Designing a minibinder for diadenosine hexaphosphate hydrolase

The target is diadenosine hexaphosphate hydrolase from Listeriaceae: MKRSIHVQAFVYNEKKDEILVVRNRNLTWAFPGGHVETNQTMEEALASKVKEQTNIDIEIESILLCKERRATWEHVCTFVFRAKPVGNALLASNDDNVFRVKWIPIPLADDLLAVDQLSLNELVRSEGVLYENYT

The starting binder is: SSDDEDLDSLVAPLLKAVSFLFPDDDEDDEEAKKILEKIVNKAAKGLSNKQLANLIDKLFDVSAATGESNKGLQTLVYFVIRFWRRQQ

This is the structural model for those sequences.
Amino acid sequence: MKRSIHVQAFVYNEKKDEILVVRNRNLTWAFPGGHVETNQTMEEALASKVKEQTNIDIEIESILLCKERRATWEHVCTFVFRAKPVGNALLASNDDNVFRVKWIPIPLADDLLAVDQLSLNELVRSEGVLYENYT
Amino acid sequence: SSDDEDLDSLVAPLLKAVSFLFPDDDEDDEEAKKILEKIVNKAAKGLSNKQLANLIDKLFDVSAATGESNKGLQTLVYFVIRFWRRQQ
Repeated sequence: MKRSIHVQAFVYNEKKDEILVVRNRNLTWAFPGGHVETNQTMEEALASKVKEQTNIDIEIESILLCKERRATWEHVCTFVFRAKPVGNALLASNDDNVFRVKWIPIPLADDLLAVDQLSLNELVRSEGVLYENYT
Repeated sequence: SSDDEDLDSLVAPLLKAVSFLFPDDDEDDEEAKKILEKIVNKAAKGLSNKQLANLIDKLFDVSAATGESNKGLQTLVYFVIRFWRRQQ
């Protein structure tokens, strides 16, 4: 059984009521994020993945939720972080798996994100829980 | 031609329909919404999953270029996303 940690960023632009979304080459839409490597913390992985996939720098605010999937051959824990964008970088991707990156209005994003049954309005209103990194 | 070139031929008529149906950008017009949804469903019928995803991408690019909320355009994008969602 392979155990892994995944991270996802809920990157919210308050002024425009928009979130950062990637379209993968498999024609799915998702929060930016990915696998946490053994040599990095969740904070390091999230910042790195968001930068690679979207060119956006982020400030992590909290953990919104943890999703767990346990199957015969894999055990995955995914942590979804609330984050805000920092700076004014233009959207671009240096990740081969990302086809497009966009800011998507919240009302449109609920139907677009196929992998979760999350209410995006609930995520916008949620403060989450404190993330602390002691390494 | 490429999928992007074919999609340009779809985008222009859809944008014209939005301008015609929502001249004051009032998305609360239920009759206009019904007509737009029918136009979208007919235009999107027969498009592959890749073509639909590319259409959604293109319409977001158009929406971003307006620089502010365009409620008629957002309604158009919403109907295309809903059509795409039903195909999944």

Every structure and outcome here is a computational prediction, and none comes from an assay.

1. What is the expected effect of Lys50Phe/Asp61Trp/Ile81Tyr on binding? The binder's Lys50 rests against target Leu27, Asp61 forms a salt bridge with target Lys102, and Ile81 nestles among target Leu108, Asp111 and Leu112. Binding is expected to diminish sharply. No reliable pose emerges; the lost charge pair or crowding by the new rings could be responsible.

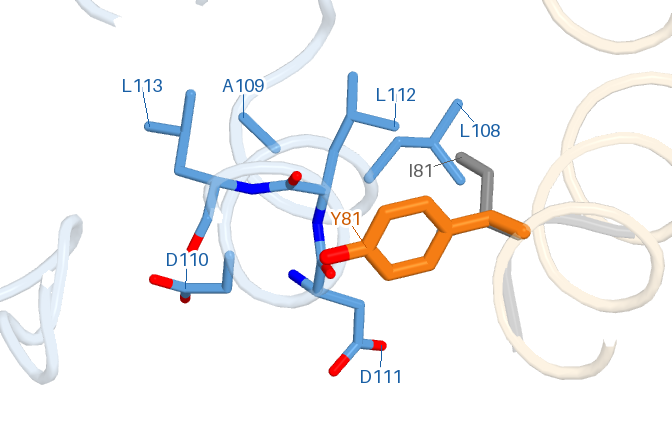
Ile81Tyr laid onto the earlier pose near target Leu108, Asp111 and Leu112, with the old side chain gray, the new one orange and target residues blue. Throughout, dashed lines are the polar contacts of just the one model drawn; only those that persist from model to model count as bonds in the text.

2. What does Ala53Leu/Tyr78Phe/Ile81Leu do to affinity? Alongside Ile81's packing, Ala53 makes a backbone hydrogen bond with target Arg23, and Tyr78 grazes target Leu108 and Asp111. It greatly lowers predicted affinity. The binder cannot be placed with confidence, and although every new residue is hydrophobic, their shapes may fit poorly.

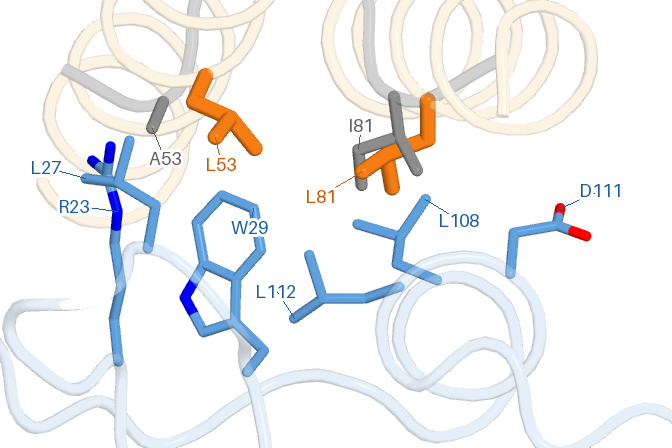
Ile81Leu and Ala53Leu with target Arg23, Trp29, Leu108 and Leu112.

3. If the current lead acquires Ala53Glu/Ile56Leu, which way does binding move? Ala53 lies by target Arg23, and Ile56 leans on target Trp29 and Leu112. Steeply downward, the prediction says. The pose becomes uncertain: glutamate may be too long here despite the nearby positive charge, or leucine may branch in an awkward place.

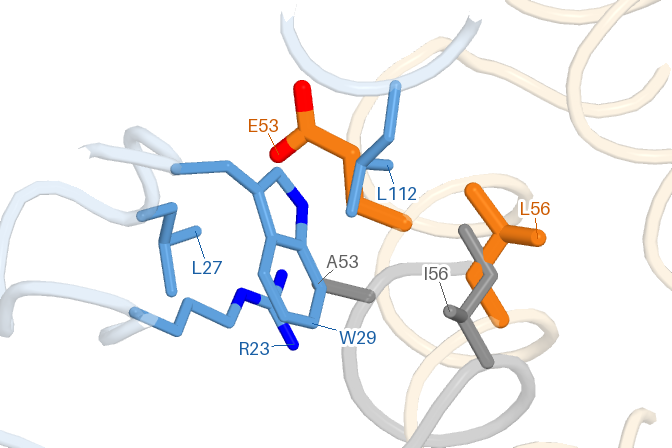
Ala53Glu and Ile56Leu with target Arg23, Leu27, Trp29 and Leu112.

4. How would Asn49Leu/Asp57Pro/Tyr78Leu change the interaction? Asn49 touches target Leu27, Tyr78 makes only glancing contact, and Asp57 sits against target Arg23, Trp29 and Lys102, pairing its charge with Arg23. It is predicted to weaken it severely, leaving no dependable pose. Proline is the natural suspect, since it removes the charge and tends to disrupt helices, but it is not tested alone.

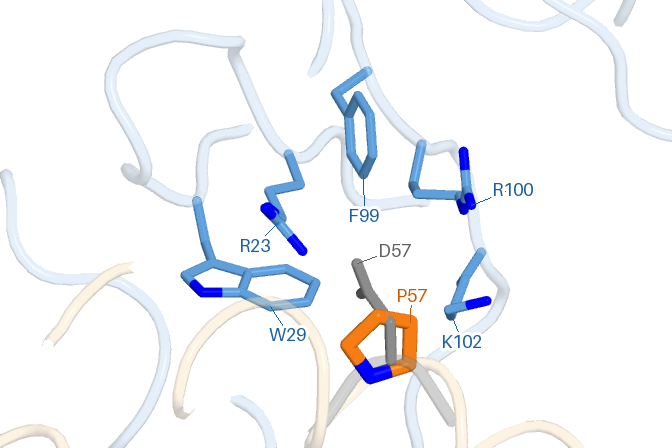
Asp57Pro laid onto the earlier pose near target Arg23, Trp29 and Lys102.

5. Does Asp29Ser/Asn49Asp strengthen the binder's hold? The binder's Asp29 is in a loop with no lasting target contact, while Asn49 meets target Leu27. No, predicted binding stays roughly where it was, and the current lead stands. Ser29 makes no steady contact either and Asp49 only brushes Leu27, suggesting that close packing there matters little.

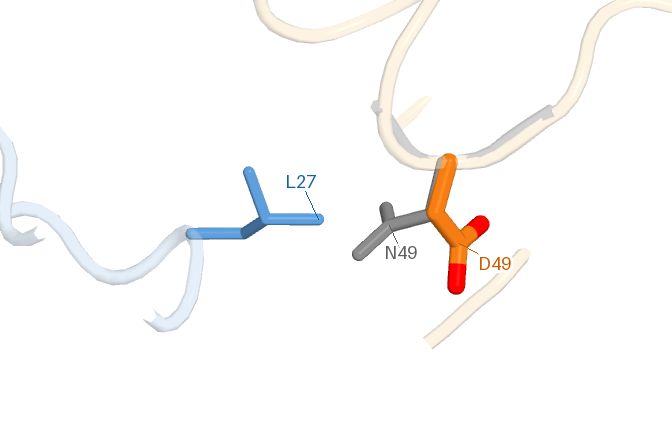
Asn49Asp beside target Leu27.

6. What should we expect from Asn49His/Lys50Arg/Asp61Phe? Asn49 and Lys50 both lie against target Leu27, and Asp61 pairs with target Lys102. Expect much weaker binding. The model settles on no clear pose. As in round 1, an aromatic ring replaces the acid at 61, so the missing salt bridge is a plausible cause, though both rounds also alter Lys50.

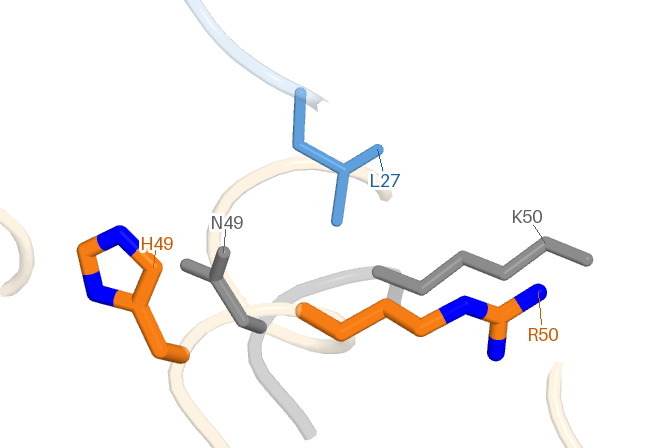
Lys50Arg and Asn49His beside target Leu27.

7. What happens to affinity with Ala53Met/Trp84Val? Ala53 adjoins target Arg23, and Trp84 covers target Trp29 and Leu112. Predicted affinity falls, and the binder's placement is unclear. Valine probably cannot cover the hydrophobic surface that a tryptophan does, and methionine may crowd position 53.

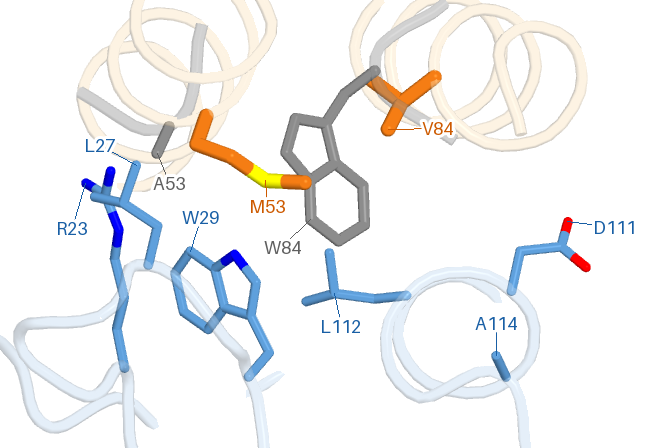
Ala53Met and Trp84Val with target Arg23, Trp29 and Leu112.

8. Suppose the current lead takes Ile81Leu alone: where does binding go? Ile81 fits against target Leu108, Asp111 and Leu112. Far downward, according to the model, which finds no trustworthy pose. Leucine has the same atoms as isoleucine but branches farther from the backbone, so this patch appears to select for shape. This mutation could by itself account for round 2.

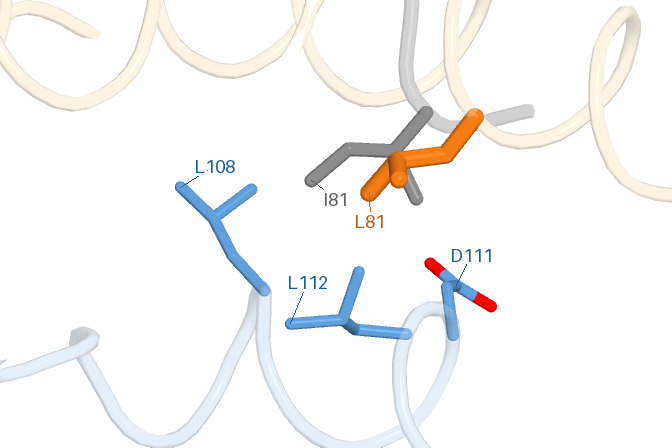
Ile81Leu with target Leu108, Asp111 and Leu112.

9. How would Asn49Met/Ile81Val alter the interaction? Asn49 contacts target Leu27, and Ile81 the target helix bearing Leu108 and Leu112. It would weaken it, by prediction, with no firm pose remaining. Valine keeps isoleucine's branching but is a carbon shorter and may leave a gap; methionine's share is unknown.

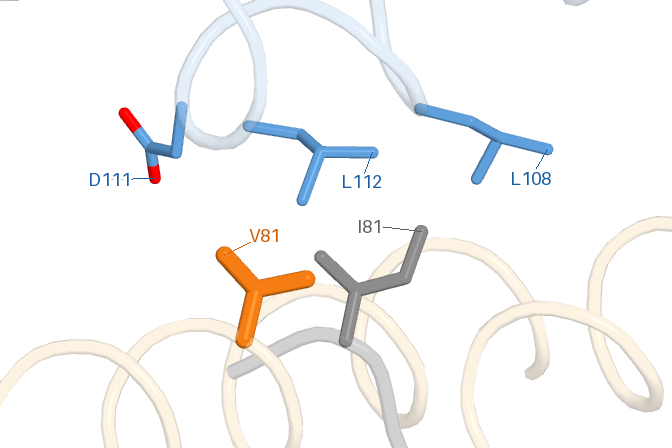
Ile81Val with target Leu108, Asp111 and Leu112.

10. Does Ala53Ser/Asp57Phe/Arg82Phe tighten the hold? Ala53 hydrogen-bonds through the backbone with target Arg23, Asp57 forms a salt bridge with that arginine, and Arg82 skims target Asp111. No, modelled binding gets far weaker, and the pose is unresolved. Placing phenylalanine among the target's positive side chains at 57 seems the likeliest cost, although the mutations cannot be separated.

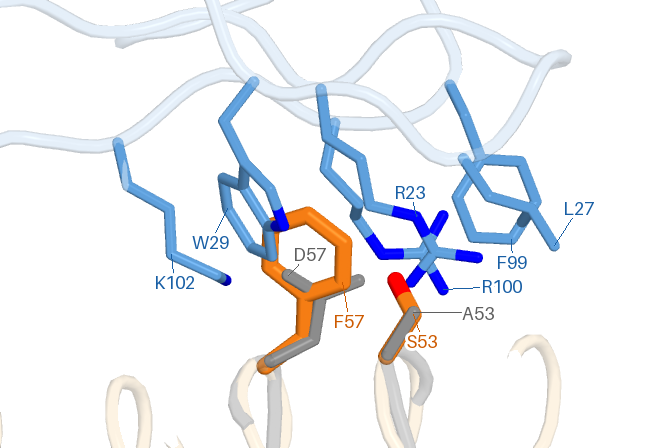
Asp57Phe and Ala53Ser laid onto the earlier pose near target Arg23, Trp29 and Lys102.

11. In short, what is the expected effect of Asp61Trp/Ile81Val? Asp61 offsets the charge of target Lys102, and Ile81 lies on target Leu108 and Leu112. Binding is expected to drop heavily, again without a credible pose. The fall exceeds that of round 9, which also has Val81, hinting that replacing Asp61 adds a cost.

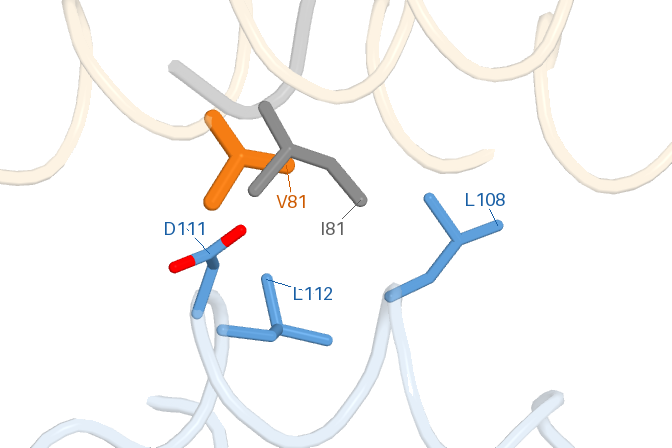
Ile81Val beside target Leu108, Asp111 and Leu112.

12. What does Arg85Lys do to affinity? Arg85 only just reaches target Asp111 and Ala114. It leaves predicted affinity about unchanged, so the current lead stays. Lys85 does settle against Asp111 and form a salt bridge, but the new contacts bring no clear gain, perhaps because water competes for such charges.

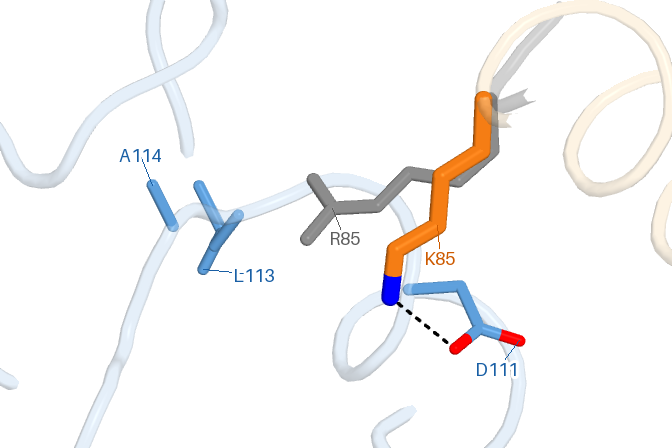
Arg85Lys with target Asp111, Leu113 and Ala114.

13. If the current lead gains Phe60Leu, which way does binding move? Phe60 presses on target Lys102, Ile104, Leu108 and Leu112. Upward, in the prediction, and this variant becomes the current lead. Leu60 keeps Lys102 and Ile104 while giving up both target leucines. Lost contacts do not explain a gain, but a smaller side chain may let the binder's helix seat more comfortably.

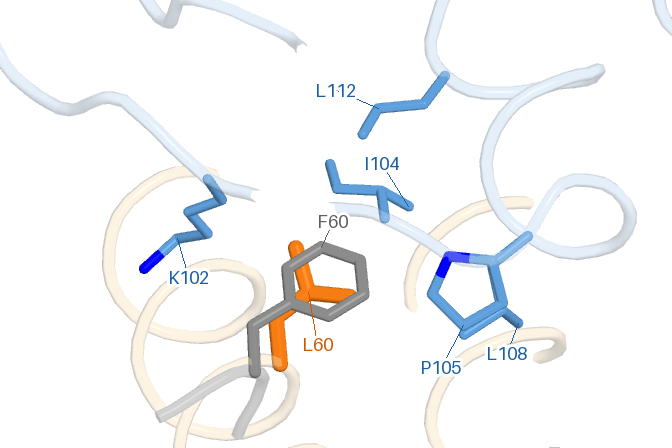
Phe60Leu with target Lys102, Ile104, Leu108 and Leu112.

14. How would Glu37Lys/Ala53Ser/Tyr78Gln change the interaction? Glu37 has no steady target contact; Ala53 keeps its backbone hydrogen bond with target Arg23 and now lies on target Trp29; Tyr78 grazes target Leu108 and Asp111. It is predicted to strengthen it greatly, and all three mutations join the current lead. Gln78 hydrogen-bonds to Asp111, Ser53 lightly touches target Arg23, Leu27 and Trp29, and Lys37 stays unengaged. The binder's Asp57 gains packing on Trp29 and salt bridges with target Arg100 and Lys102, while its Asn49 leaves Leu27 and its Ile56 leaves Trp29. The binder may have shifted toward better polar pairing, though no single mutation can take the credit. Ser53's presence here also suggests it was not the main trouble in round 10.

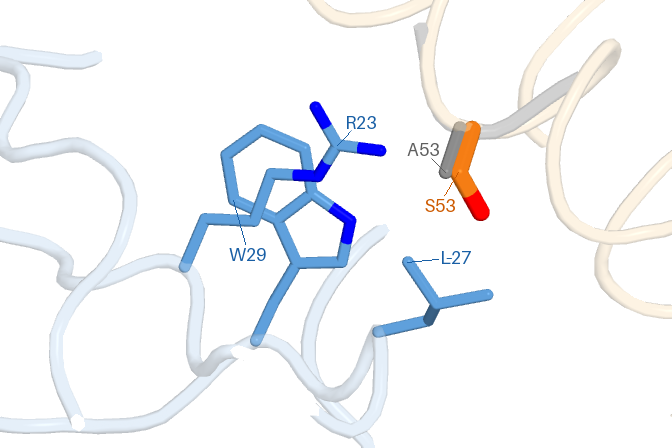
Ala53Ser with target Arg23, Leu27 and Trp29.

15. Does Ser53Gly/Asp57Glu strengthen the grip? Ser53 brushes target Arg23, Leu27 and Trp29. Asp57 touches Trp29, forms salt bridges with target Arg23, Arg100 and Lys102, and makes a backbone hydrogen bond with Lys102. No, computed binding gets much weaker. Glu57 keeps the arginines but loses the salt bridge and hydrogen bond with Lys102; Gly53 no longer reaches Leu27, and the binder's Leu60 loses a contact with Trp29. The longer acid may sit badly in this cluster, and glycine may loosen the helix.

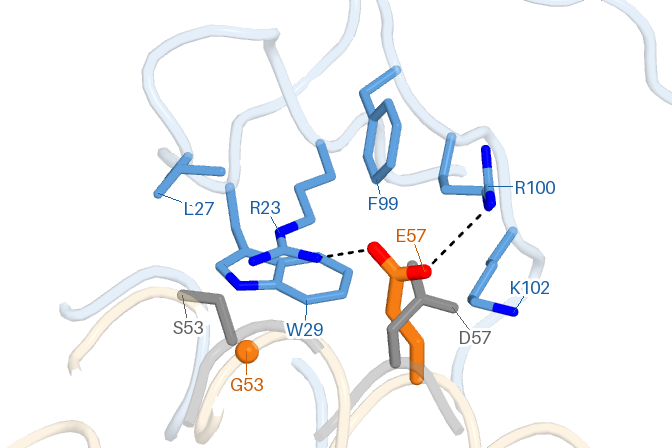
Asp57Glu and Ser53Gly with target Arg23, Trp29, Arg100 and Lys102.

16. What effect is expected from Ile35Lys/Ser63Gln? Neither binder residue makes steady contact with the target. The pair is expected to enhance binding, and both enter the current lead. Gln63 reaches target Leu108, plausibly extending the interface. Lys35 remains out of contact, though an indirect contribution cannot be excluded.

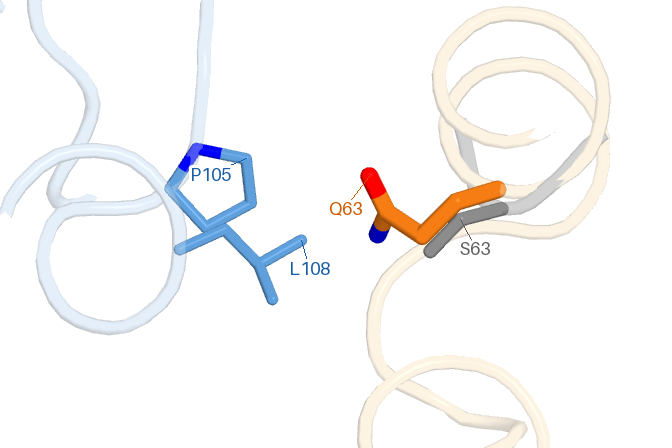
Ser63Gln with target Pro105 and Leu108.

The best design carries Ile35Lys/Glu37Lys/Ala53Ser/Phe60Leu/Ser63Gln/Tyr78Gln, has a confidently modelled interface and is predicted to bind far better than the start: SSDDEDLDSLVAPLLKAVSFLFPDDDEDDEEAKKKLKKIVNKAAKGLSNKQLSNLIDKLLDVQAATGESNKGLQTLVQFVIRFWRRQQ

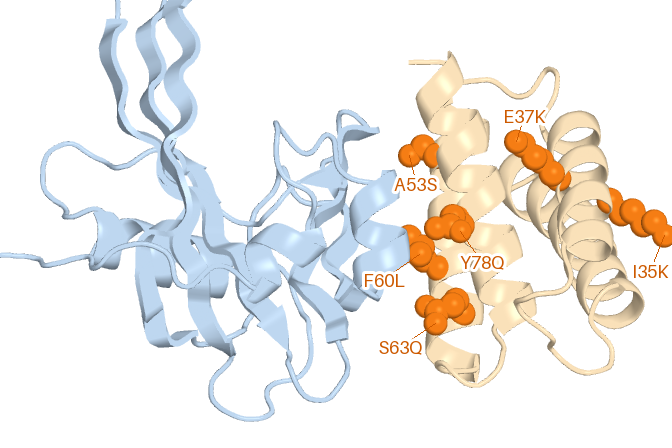
The final complex, with the target pale blue, the binder pale orange and side chains that differ from the start as orange spheres.

So what does this target want? On the binder's third helix, the predictions favor acids facing the target's basic strand residues: a short aspartate at 57 among Arg23, Arg100 and Lys102, and another at 61 for Lys102. They favor leucine over phenylalanine at 60, against target Trp29, Lys102 and Ile104, and a small alanine or serine at 53. Around these, the best design keeps Lys50 on target Leu27 and Asn54 hydrogen-bonded to target Arg23, and adds Gln63 on target Leu108.

On the fourth helix, they favor isoleucine at 81 against target Leu108 and Leu112, and tryptophan at 84 over target Trp29 and Leu112, with the binder's Gln74 and Val77 also covering Leu108. Polar or positive side chains at 78, 82 and 85 engage target Asp111.

The clearest thing to avoid is reshaping Ile81, even to leucine. On the weaker evidence of combined mutations, the predictions also disfavor replacing either aspartate, putting a large residue or glycine at 53, and shrinking Trp84.